# Learning a Nanobody Interface One Substitution at a Time

The target is a DUF3024 domain-containing protein from an unclassified Actinomadura, and the binder is a nanobody. Residues are numbered sequentially along each chain as shown.

Target sequence: MTCGVWTRRTVVGATAVRLRVRTRLGRAVAMRNLRLLEVALIRKGWRCLWFHTPQPRLWVYAGSGAREVGTLVTVRAVRGGWCYYRSSAGLRRPVASCGDVGVAAELLDAHLKARLFPGTFPG

Starting binder sequence: QVQLVESGGGLVQAGGSLRLSCAASRSIGRLVIMGWYRQAPGKQRELVADITEEGDAYYADSVKGRFTIARDNAKNTAYLQMNSLKPEDTAVYYCNALYDEDIPLNLWGQGTQVTVSS

Folding the sequences together gives this model.
């Protein structure tokens, strides 16, 4: 539910293990939510590529050629539901609840525009 | 600047074997996934096989049991062993590598031709 405020270090021990196990067992939930996000991102003009193993991941990018830049999006279990996460330098960053696909797409769109095309789009 | 260099393609008779190699020209960042895609004339590029840093491999149904992917993490190199080749495997094979950097980077090689004659 509150993906943006989870980083208070109150999720430790058994709860963290249970969430990791739920994520691992939630491949179907991840696939479904990533497909919904994919549709929203394509409508915003992004391209997507799937990586399927060991868990589904969505590569979201712009451009063409031999070098693609973008972000890798995953779905993980949290307290109260499921959230989209993006990867950066080995870290997972929360984006939004999977129940809010439109919000997730807006935030990823803004993030990608700011990182990939600085100064081109109003912030 | 990192580039992917594929090698090992060529012409082979049906039933034969080839081994593709893909090496990064320099090591940068964390190389999370390596793999091969292929594209025959007039068709879309399709996944053949990929492998994670941890060794988890995935194969397209059309190549399962005939192709084997492996990687050497120390050399940032992946290998695709292609056995029991069929004319339908004829395509340009492209190496692909995903790096986990501050801005994640997905790289494609130039491609290597594999031609399987009957």
């Amino acid at each position: 539910m509150t993906c943006g405020v989870w980083t208070r270090r109150t999720v430790v021990g058994a709860t963290a293990v249970r969430l990791r196990v739920r994520t691992r067992l939630g491949r179907a939930v991840a696939m479904r939510n990533l497909r919904l996000l994919e549709v929203a991102l394509i409508r915003k003009g992004w391209r997507c590529l799937w990586f399927h193993t060991p868990q589904p991941r969505l590569w979201v990018y712009a451009g063409s050629g031999a070098r693609e830049v973008g972000t890798l999006v995953t779905v993980r279990a949290v307290r109260g539901g499921w959230c989209y996460y993006r990867s950066s330098a080995g870290l997972r960053r929360p984006v939004a609840s999977c129940g809010d696909v439109g919000v997730a797409a807006e935030l990823l769109d803004a993030h990608l525009k700011a990182r990939l095309f600085p100064g081109t789009f109003p912030g | 600047q990192v580039q992917l260099v594929e090698s090992g393609g060529g012409l082979v008779q049906a039933g034969g074997s080839l081994r593709l190699s893909c090496a990064a020209s320099r090591s940068i960042g964390r190389l999370v996934i390596m793999g091969w895609y292929r594209q025959a004339p007039g068709k879309q590029r399709e996944l053949v096989a990929d492998i994670t840093e941890e060794g988890d491999a995935y194969y397209a149904d059309s190549v399962k049991g005939r192709f084997t992917i492996a990687r050497d993490n120390a050399k940032n190199t992946a290998y695709l062993q292609m056995n029991s080749l069929k004319p339908e495997d004829t395509a340009v094979y492209y190496c692909n590598a995903l790096y986990d950097e501050d801005i994640p980077l997905n790289l494609w090689g130039q491609g290597t031709q594999v031609t399987v004659s009957s």

All structures here are computed models, and every statement about binding comes from computed interface scores, not from laboratory measurement.

## N106S

With N106S, the binder was predicted to hold the target far less firmly than the parent, which here was the starting design. The parent was therefore kept. Position 106 is in CDR3. The parent's Asn106 packed against the target's Trp59, paired backbone to backbone with the target's Glu68, and made a further hydrogen bond to Glu68. The model gave no reliable placement for Ser106, so its contacts cannot be described. Serine is polar too, but shorter, and probably could not replace everything asparagine did.

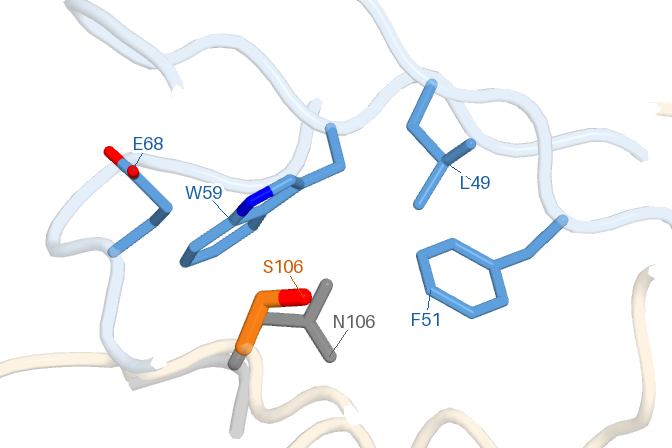
Close-up of N106S, with the old side chain in gray, the new one in orange and the target's Leu49, Phe51, Trp59 and Glu68 in blue. Here and below, any dashes link polar atoms that lie close in one sampled model; the text follows the consensus of the predictions, so the two can differ.

## N106G/L107M

Scoring N106G/L107M suggested much poorer binding to the target, and the parent did not change. These are neighboring CDR3 positions. Asn106 had the Trp59 and Glu68 contacts described above, while the binder's Leu107 packed on the target's Arg67. Neither new residue was placed with confidence. Glycine has no side chain with which to cover Trp59 or reach Glu68, which may be part of the problem, but the variant cannot separate its effect from that of Met107.

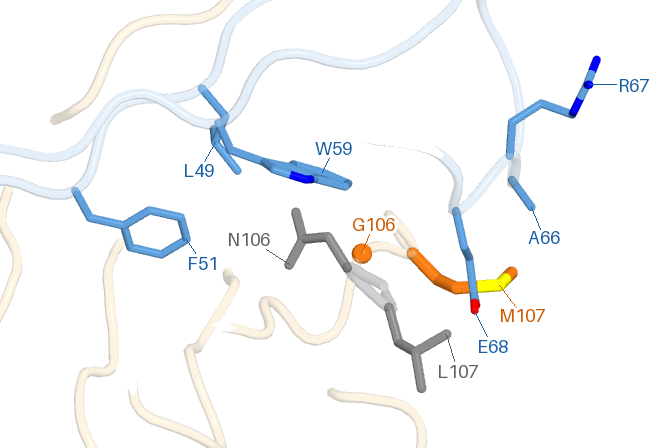
Close-up of N106G/L107M with the target's Leu49, Phe51, Trp59, Ala66, Arg67 and Glu68.

## I33M/D100Y

I33M/D100Y on the binder: predicted binding was well down on the running best, so neither substitution was carried forward. Ile33, in CDR1, packed on the target's Phe51. Asp100, in CDR3, used its side chain to hydrogen-bond to the target's backbone at Ala89 and Gly90. The variant's pose was too uncertain to show what replaced these contacts. Tyrosine is much bulkier than aspartate and lacks its charge, so it may suit that spot poorly. The share owed to Met33 is unknown.

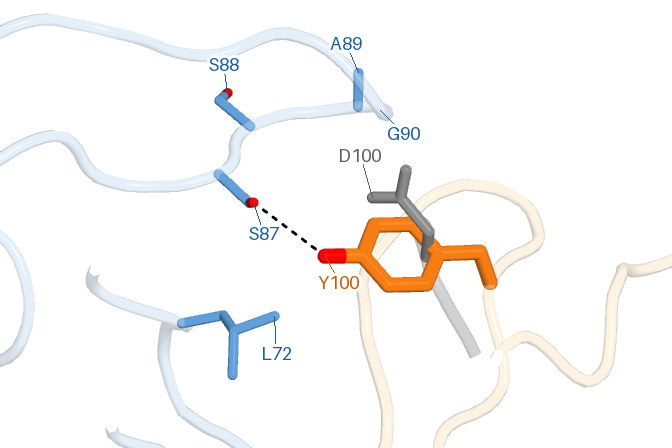
Close-up of D100Y with the target's Leu72, Ser87, Ser88, Ala89 and Gly90.

## I103E

The computed interface score for I103E was likely better than that of the running best, and this variant became the new parent. Position 103 is in CDR3, where Ile103 had packed on the target's Val69. Glu103 gave up that contact and came only loosely near the target's Arg115. Elsewhere, the binder's Gln1 no longer packed on Arg67, and the backbone of Asp102 lost a hydrogen bond to Arg115. Counting contacts would not have forecast this gain. Attraction between glutamate's negative charge and the positive Arg115 is a plausible contributor.

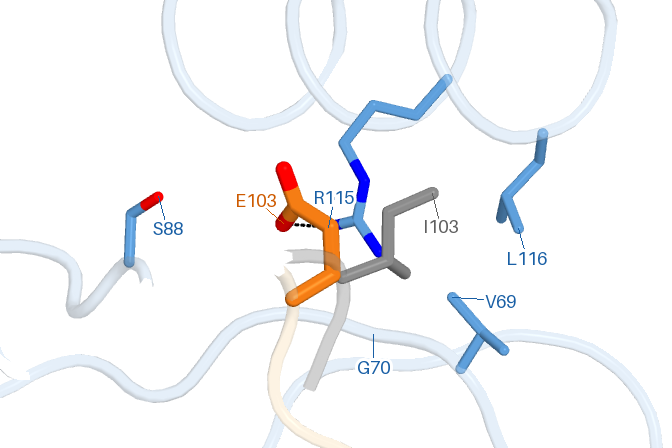
Close-up of I103E with the target's Val69, Gly70, Ser88, Arg115 and Leu116.

## L98W

Introducing L98W into the binder was predicted to lower its affinity for the target by a large margin, so the parent, now carrying I103E, stayed in place. Leu98 is a CDR3 residue that packed against three target residues: Phe51, Trp59 and Leu72. The model did not settle on a dependable position for Trp98. Both side chains are largely nonpolar, so size is the likelier difference: tryptophan may be too large for the space leucine filled.

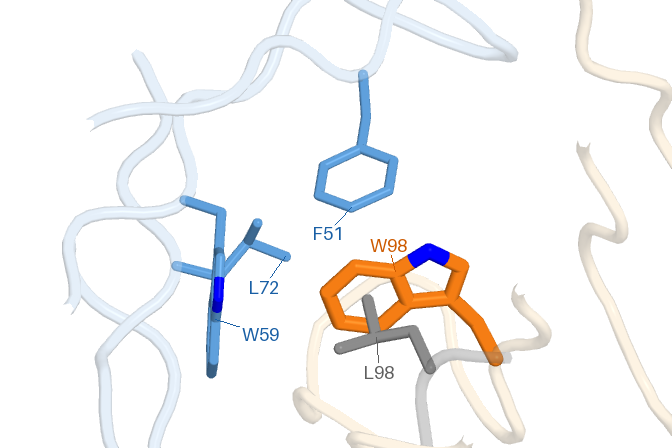
Close-up of L98W with the target's Phe51, Trp59 and Leu72.

## D56S/L107T

With D56S/L107T, the binder was predicted to hold the target far less firmly, and the parent was retained. In CDR2, Asp56 had made only slight contact with the target's Thr53 and Pro54, whereas Ser56 hydrogen-bonded to Thr53, including through its own backbone. In CDR3, Leu107 had packed on Arg67, and the side chain of Thr107 instead bonded to the backbone of Ala66. The binder's Leu47 and Asp50 also gained contacts with His52 and Thr53. Against this, Asn106 and Trp108 both lost hydrogen bonds to Glu68, and Trp108 no longer packed on it. Those losses may have outweighed the new bonds, but the two substitutions cannot be judged separately.

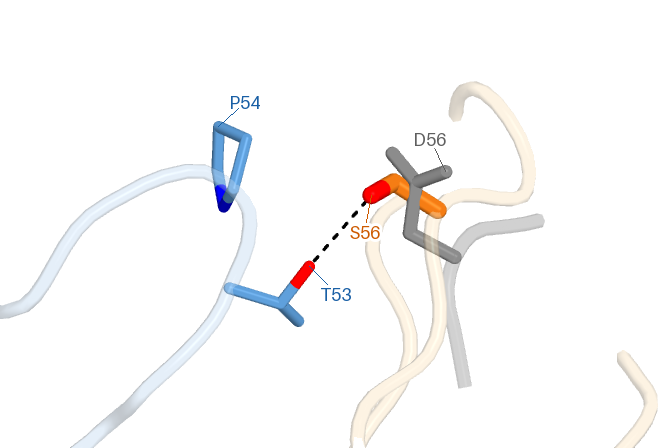
Close-up of D56S with the target's Thr53 and Pro54.

## L98M/D100Y

Scoring L98M/D100Y suggested much poorer binding to the target, leaving the parent unchanged. This time the new contacts could be read. Met98 still packed on the target's Phe51 and Trp59 but no longer on Leu72. Asp100 had used its side chain to hydrogen-bond to the backbone of Gly90, while Tyr100 packed on Ala89 instead. Leu47 of the binder gained a contact with His52. Exchanging a charged, hydrogen-bonding side chain for a bulky aromatic one may have cost more than it returned, though Met98 could share the blame.

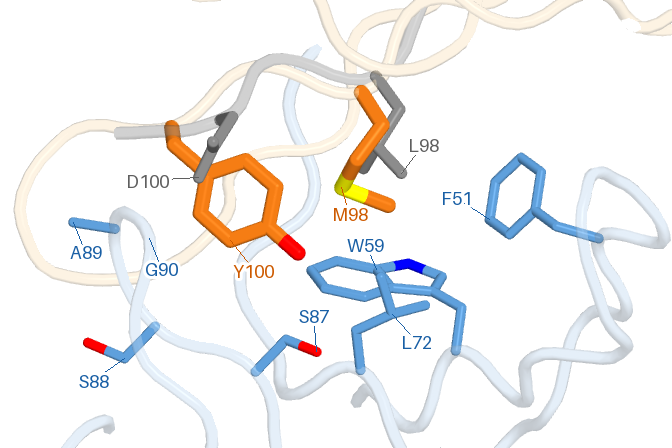
Close-up of L98M/D100Y with the target's Phe51, Trp59, Leu72, Ser87, Ser88, Ala89 and Gly90.

## A57T/D102P

A57T/D102P on the binder: predicted binding was far up on the running best, and both substitutions passed into the new parent. Position 57, in CDR2, made slight contact with the target's Thr53 both before and after. In CDR3, the backbone of Asp102 had bonded to Ser88, while Pro102 paired backbone to backbone with Ala89. Nearby, the binder's Asp100 gained a backbone pairing with Gly90, Glu101 packed on Gly90, and Glu103 hydrogen-bonded to Ser88. This richer set of CDR3 contacts fits the large gain, but no variant tested Thr57 and Pro102 apart.

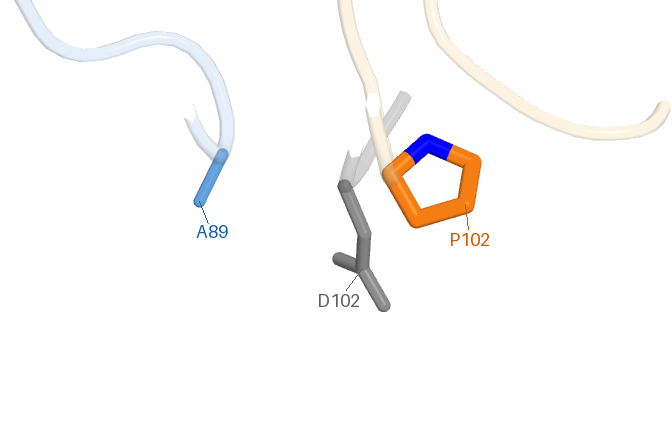
Close-up of D102P with the target's Ala89.

## Y58R/E101S

The computed interface score for Y58R/E101S was likely better than that of the running best, so the parent took on both substitutions. In CDR2, Tyr58 had packed on the target's Thr53, and Arg58 packed on both His52 and Thr53. In CDR3, Glu101 had packed on Gly90, while Ser101 only grazed Ala89 and Gly90. The binder's Asp50 gained a hydrogen bond to Thr53, and Tyr37 lost its packing on Leu49. Arginine's long side chain may help by covering more of the target, but the contribution of Ser101 was not isolated.

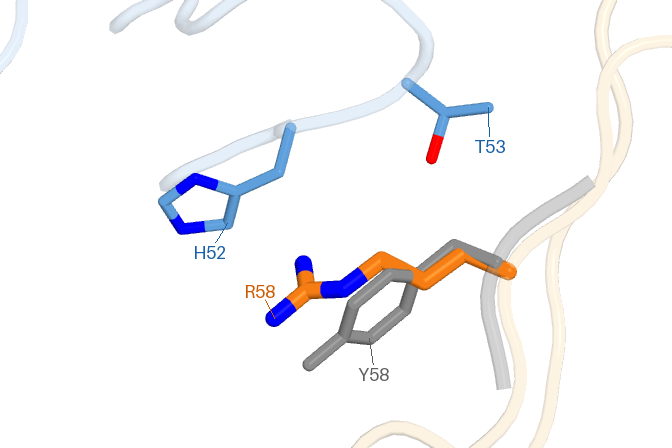
Close-up of Y58R with the target's His52 and Thr53.

## D50Y/N106F

Introducing D50Y/N106F into the binder was predicted to lower its affinity for the target sharply, and the parent was kept. Tyr50, in CDR2, packed on the target's Phe51 and Thr53 and hydrogen-bonded to the backbone of His52 and Thr53, where Asp50 had made one bond to Thr53. Phe106 reached Leu49, Phe51 and Trp59 and kept the backbone pairing with Glu68, but not asparagine's additional hydrogen bond. Trp108 of the binder also lost its side of the Glu68 contact. Phenylalanine's nonpolar ring cannot replace asparagine's polar group, which may explain part of the drop despite the wider packing.

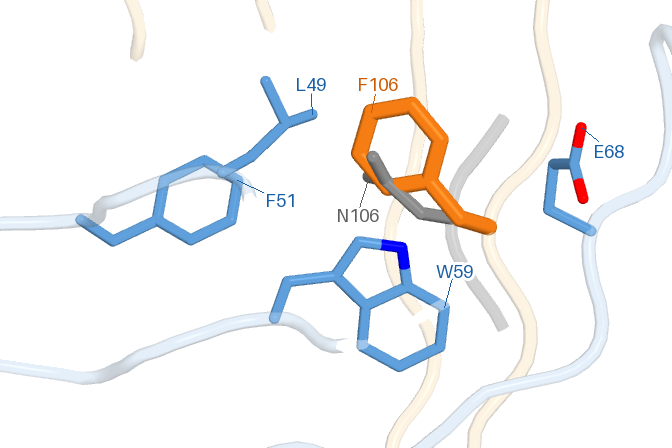
Close-up of N106F with the target's Leu49, Phe51, Trp59 and Glu68.

## D56L/E103D

With D56L/E103D, the binder was predicted to hold the target far less firmly, so the parent remained. Leu56 packed on the target's Thr53 as well as Pro54, the only one of the two that Asp56 had packed on. At position 103, the glutamate's hydrogen bond to Ser88 disappeared, and Asp103 only skimmed Arg115. The binder's Asp50 lost its bond to Thr53, and Asp100 its backbone pairing with Gly90. Aspartate keeps the negative charge but is shorter, so it may not have reached Ser88. How much Leu56 contributed remains open.

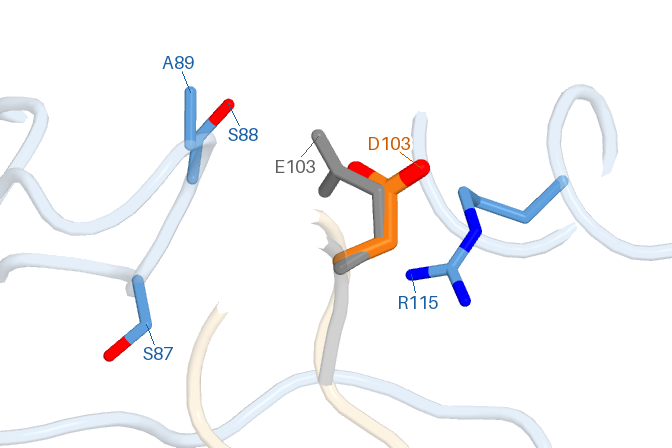
Close-up of E103D with the target's Ser87, Ser88, Ala89 and Arg115.

## R58T/L98D

Scoring R58T/L98D suggested much poorer binding to the target, and neither substitution entered the parent. Arg58 had packed on the target's His52 and Thr53, and Leu98 on Phe51, Trp59 and Leu72. No trustworthy pose emerged for the variant. Placing aspartate's charge against those largely nonpolar target residues is a likely source of trouble, while the shorter Thr58 may have added to it.

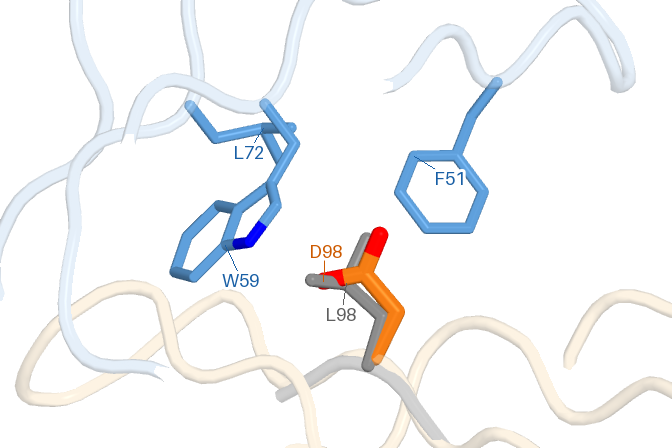
Close-up of L98D, with the variant laid onto the earlier design's pose, beside the target's Phe51, Trp59 and Leu72.

## S101D/P104R

S101D/P104R on the binder: predicted binding was far down on the running best, and the parent did not change. Both positions are in CDR3. Ser101 had only brushed the target's Ala89 and Gly90. Pro104 had packed on Trp59 and Ser87, and its backbone had bonded to Arg115. The replacements could not be placed reliably. A long, positively charged arginine is a poor stand-in for compact, nonpolar proline and might be repelled by Arg115, but Asp101 may also have done harm.

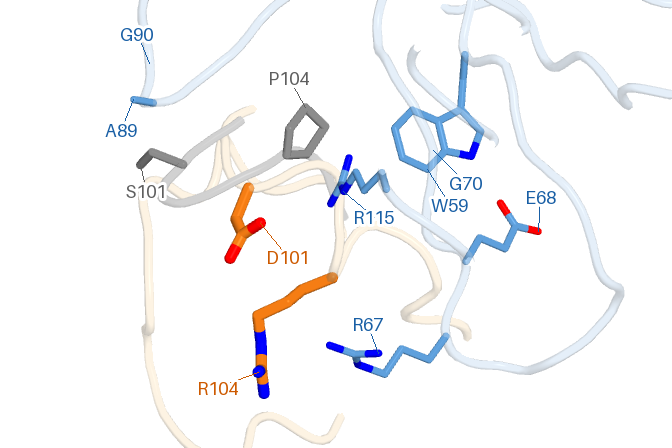
Close-up of S101D/P104R, with the variant laid onto the earlier design's pose, beside the target's Trp59, Arg67, Glu68, Gly70, Ala89, Gly90 and Arg115.

## P104F/N106S

The computed interface score for P104F/N106S was likely far worse than that of the running best, so the parent stood. Pro104 had the Trp59, Ser87 and Arg115 contacts just described, and Asn106 still engaged Trp59 and Glu68. Again the model offered no dependable view of the new contacts. Ser106 had already scored far worse by itself in the starting design, so it may account for much of the loss here. That leaves little to conclude about the larger, aromatic Phe104.

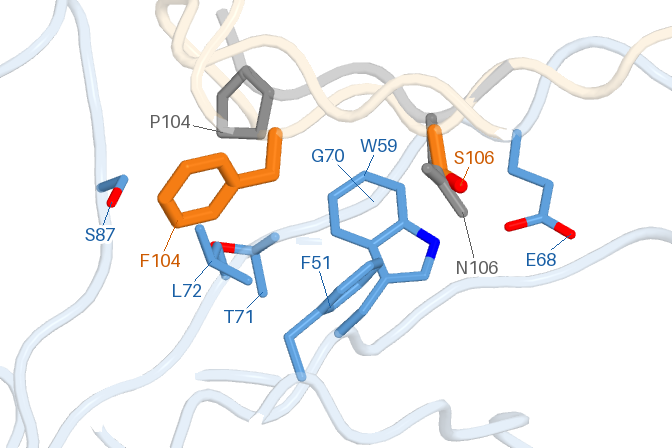
Close-up of P104F/N106S, with the variant laid onto the earlier design's pose, beside the target's Phe51, Trp59, Glu68, Gly70, Thr71, Leu72 and Ser87.

## N106D

Introducing N106D into the binder was predicted to lower its affinity for the target greatly, and Asn106 was kept. Aspartate is close to asparagine in size but carries a negative charge. In the model, Asp106 formed a salt bridge with the target's Arg67 while sitting near the like-charged Glu68, and the whole binder adopted a different pose. Repulsion from Glu68 is a reasonable explanation, and the new salt bridge evidently did not make up for the lost arrangement.

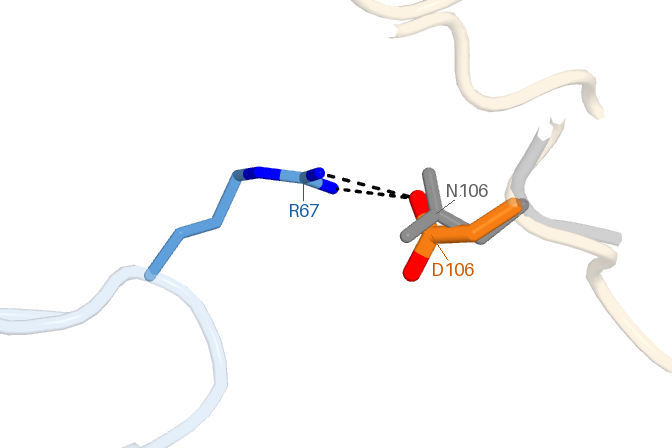
Close-up of N106D, with the old binder laid onto the new pose, beside the target's Arg67.

## L105I/N106Y

With L105I/N106Y, the binder was predicted to hold the target far less firmly, and the parent carried on unaltered. Leu105, in CDR3, had packed on the target's Arg67, next to Asn106 with its Trp59 and Glu68 contacts. The model placed neither replacement with confidence. Tyrosine is much larger than asparagine and may not fit the same space. Isoleucine is close to leucine in size and polarity, but its own effect was not tested.

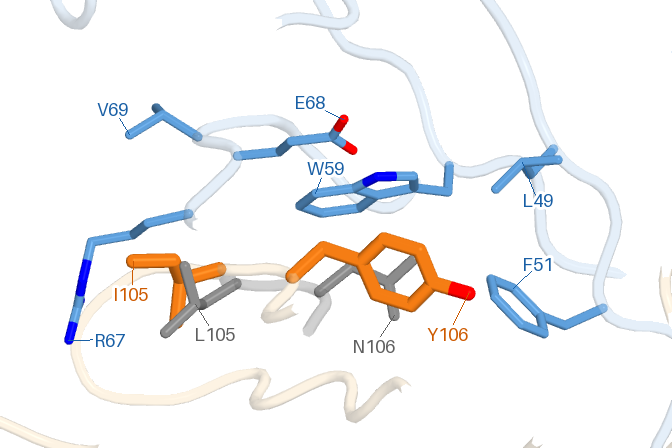
Close-up of L105I/N106Y with the target's Leu49, Phe51, Trp59, Arg67, Glu68 and Val69.

## L98R/L107F

Scoring L98R/L107F suggested much poorer binding to the target, and the parent was left as it was. Arg98 formed a salt bridge with the target's Glu68 in place of leucine's packing on Phe51, Trp59 and Leu72. Phe107 had no lasting contact with the target, whereas Leu107 had packed on Arg67. The binder also settled in a different pose. A charged arginine is unlikely to suit the nonpolar surroundings that Leu98 occupied, although Phe107 may have helped to shift the pose.

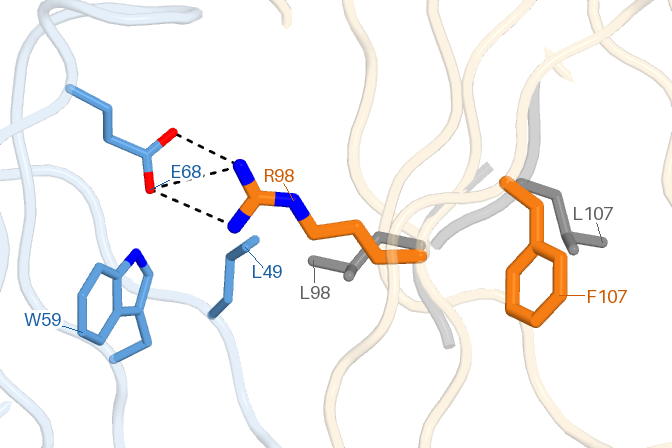
Close-up of L98R/L107F, with the old binder laid onto the new pose, beside the target's Leu49, Trp59 and Glu68.

## D56N

D56N on the binder: predicted binding was about level with the running best, so the parent was not replaced. Asp56 had packed on the target's Pro54, and Asn56 did the same. The two side chains are similar in size, and the main difference is aspartate's charge, which seems to matter little here.

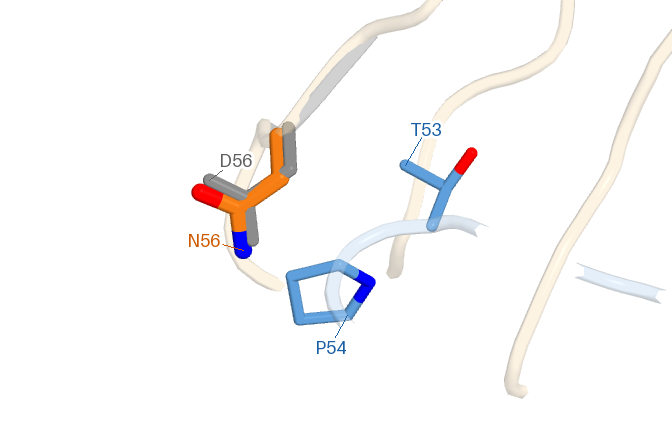
Close-up of D56N with the target's Thr53 and Pro54.

## The final design

The best design overall carries A57T/Y58R/E101S/D102P/I103E, and its predicted binding is far better than that of the starting design.

Final binder sequence: QVQLVESGGGLVQAGGSLRLSCAASRSIGRLVIMGWYRQAPGKQRELVADITEEGDTRYADSVKGRFTIARDNAKNTAYLQMNSLKPEDTAVYYCNALYDSPEPLNLWGQGTQVTVSS

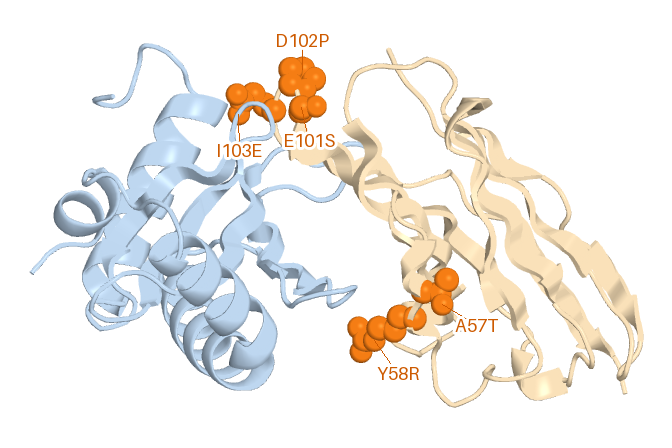
The whole final complex, with the target in pale blue, the binder in pale orange and the side chains that differ from the start as orange spheres.

## What this target wants from a binder

The predictions favor a CDR3 that combines a nonpolar anchor, a precise polar contact and close backbone pairing. Leu98 is the anchor, set against the target's Phe51, Trp59 and Leu72. Tryptophan alone was predicted to be far worse there, and methionine, aspartate and arginine fared no better in paired variants. A medium-sized nonpolar side chain looks best.

Position 106 favors asparagine, which covers Trp59 and bonds to Glu68. Serine and aspartate each scored far worse alone, as did variants containing glycine, phenylalanine or tyrosine. Extra packing or a new salt bridge did not rescue this position.

At 103, glutamate was preferred to isoleucine in a direct test. Its shorter relative, aspartate, appeared only in a losing pair. Pro102 arrived with Thr57 in the largest predicted gain, and Arg58 arrived with Ser101 in another, so credit within each pair remains shared.

Asp100 is best left alone: both variants with tyrosine there scored far worse, though each carried a second substitution. Pro104, Leu105 and Leu107 also merit caution, since every variant that changed them lost badly, always in company. In CDR2, asparagine can apparently replace Asp56 at no cost, while serine and leucine were tried only in losing pairs.

The broader lesson is to avoid judging a substitution by the contacts it adds. Several variants gained packing or hydrogen bonds and were still predicted to bind far worse. For this target, the predictions favor protecting Leu98 and Asn106 first, then seeking improvements around them.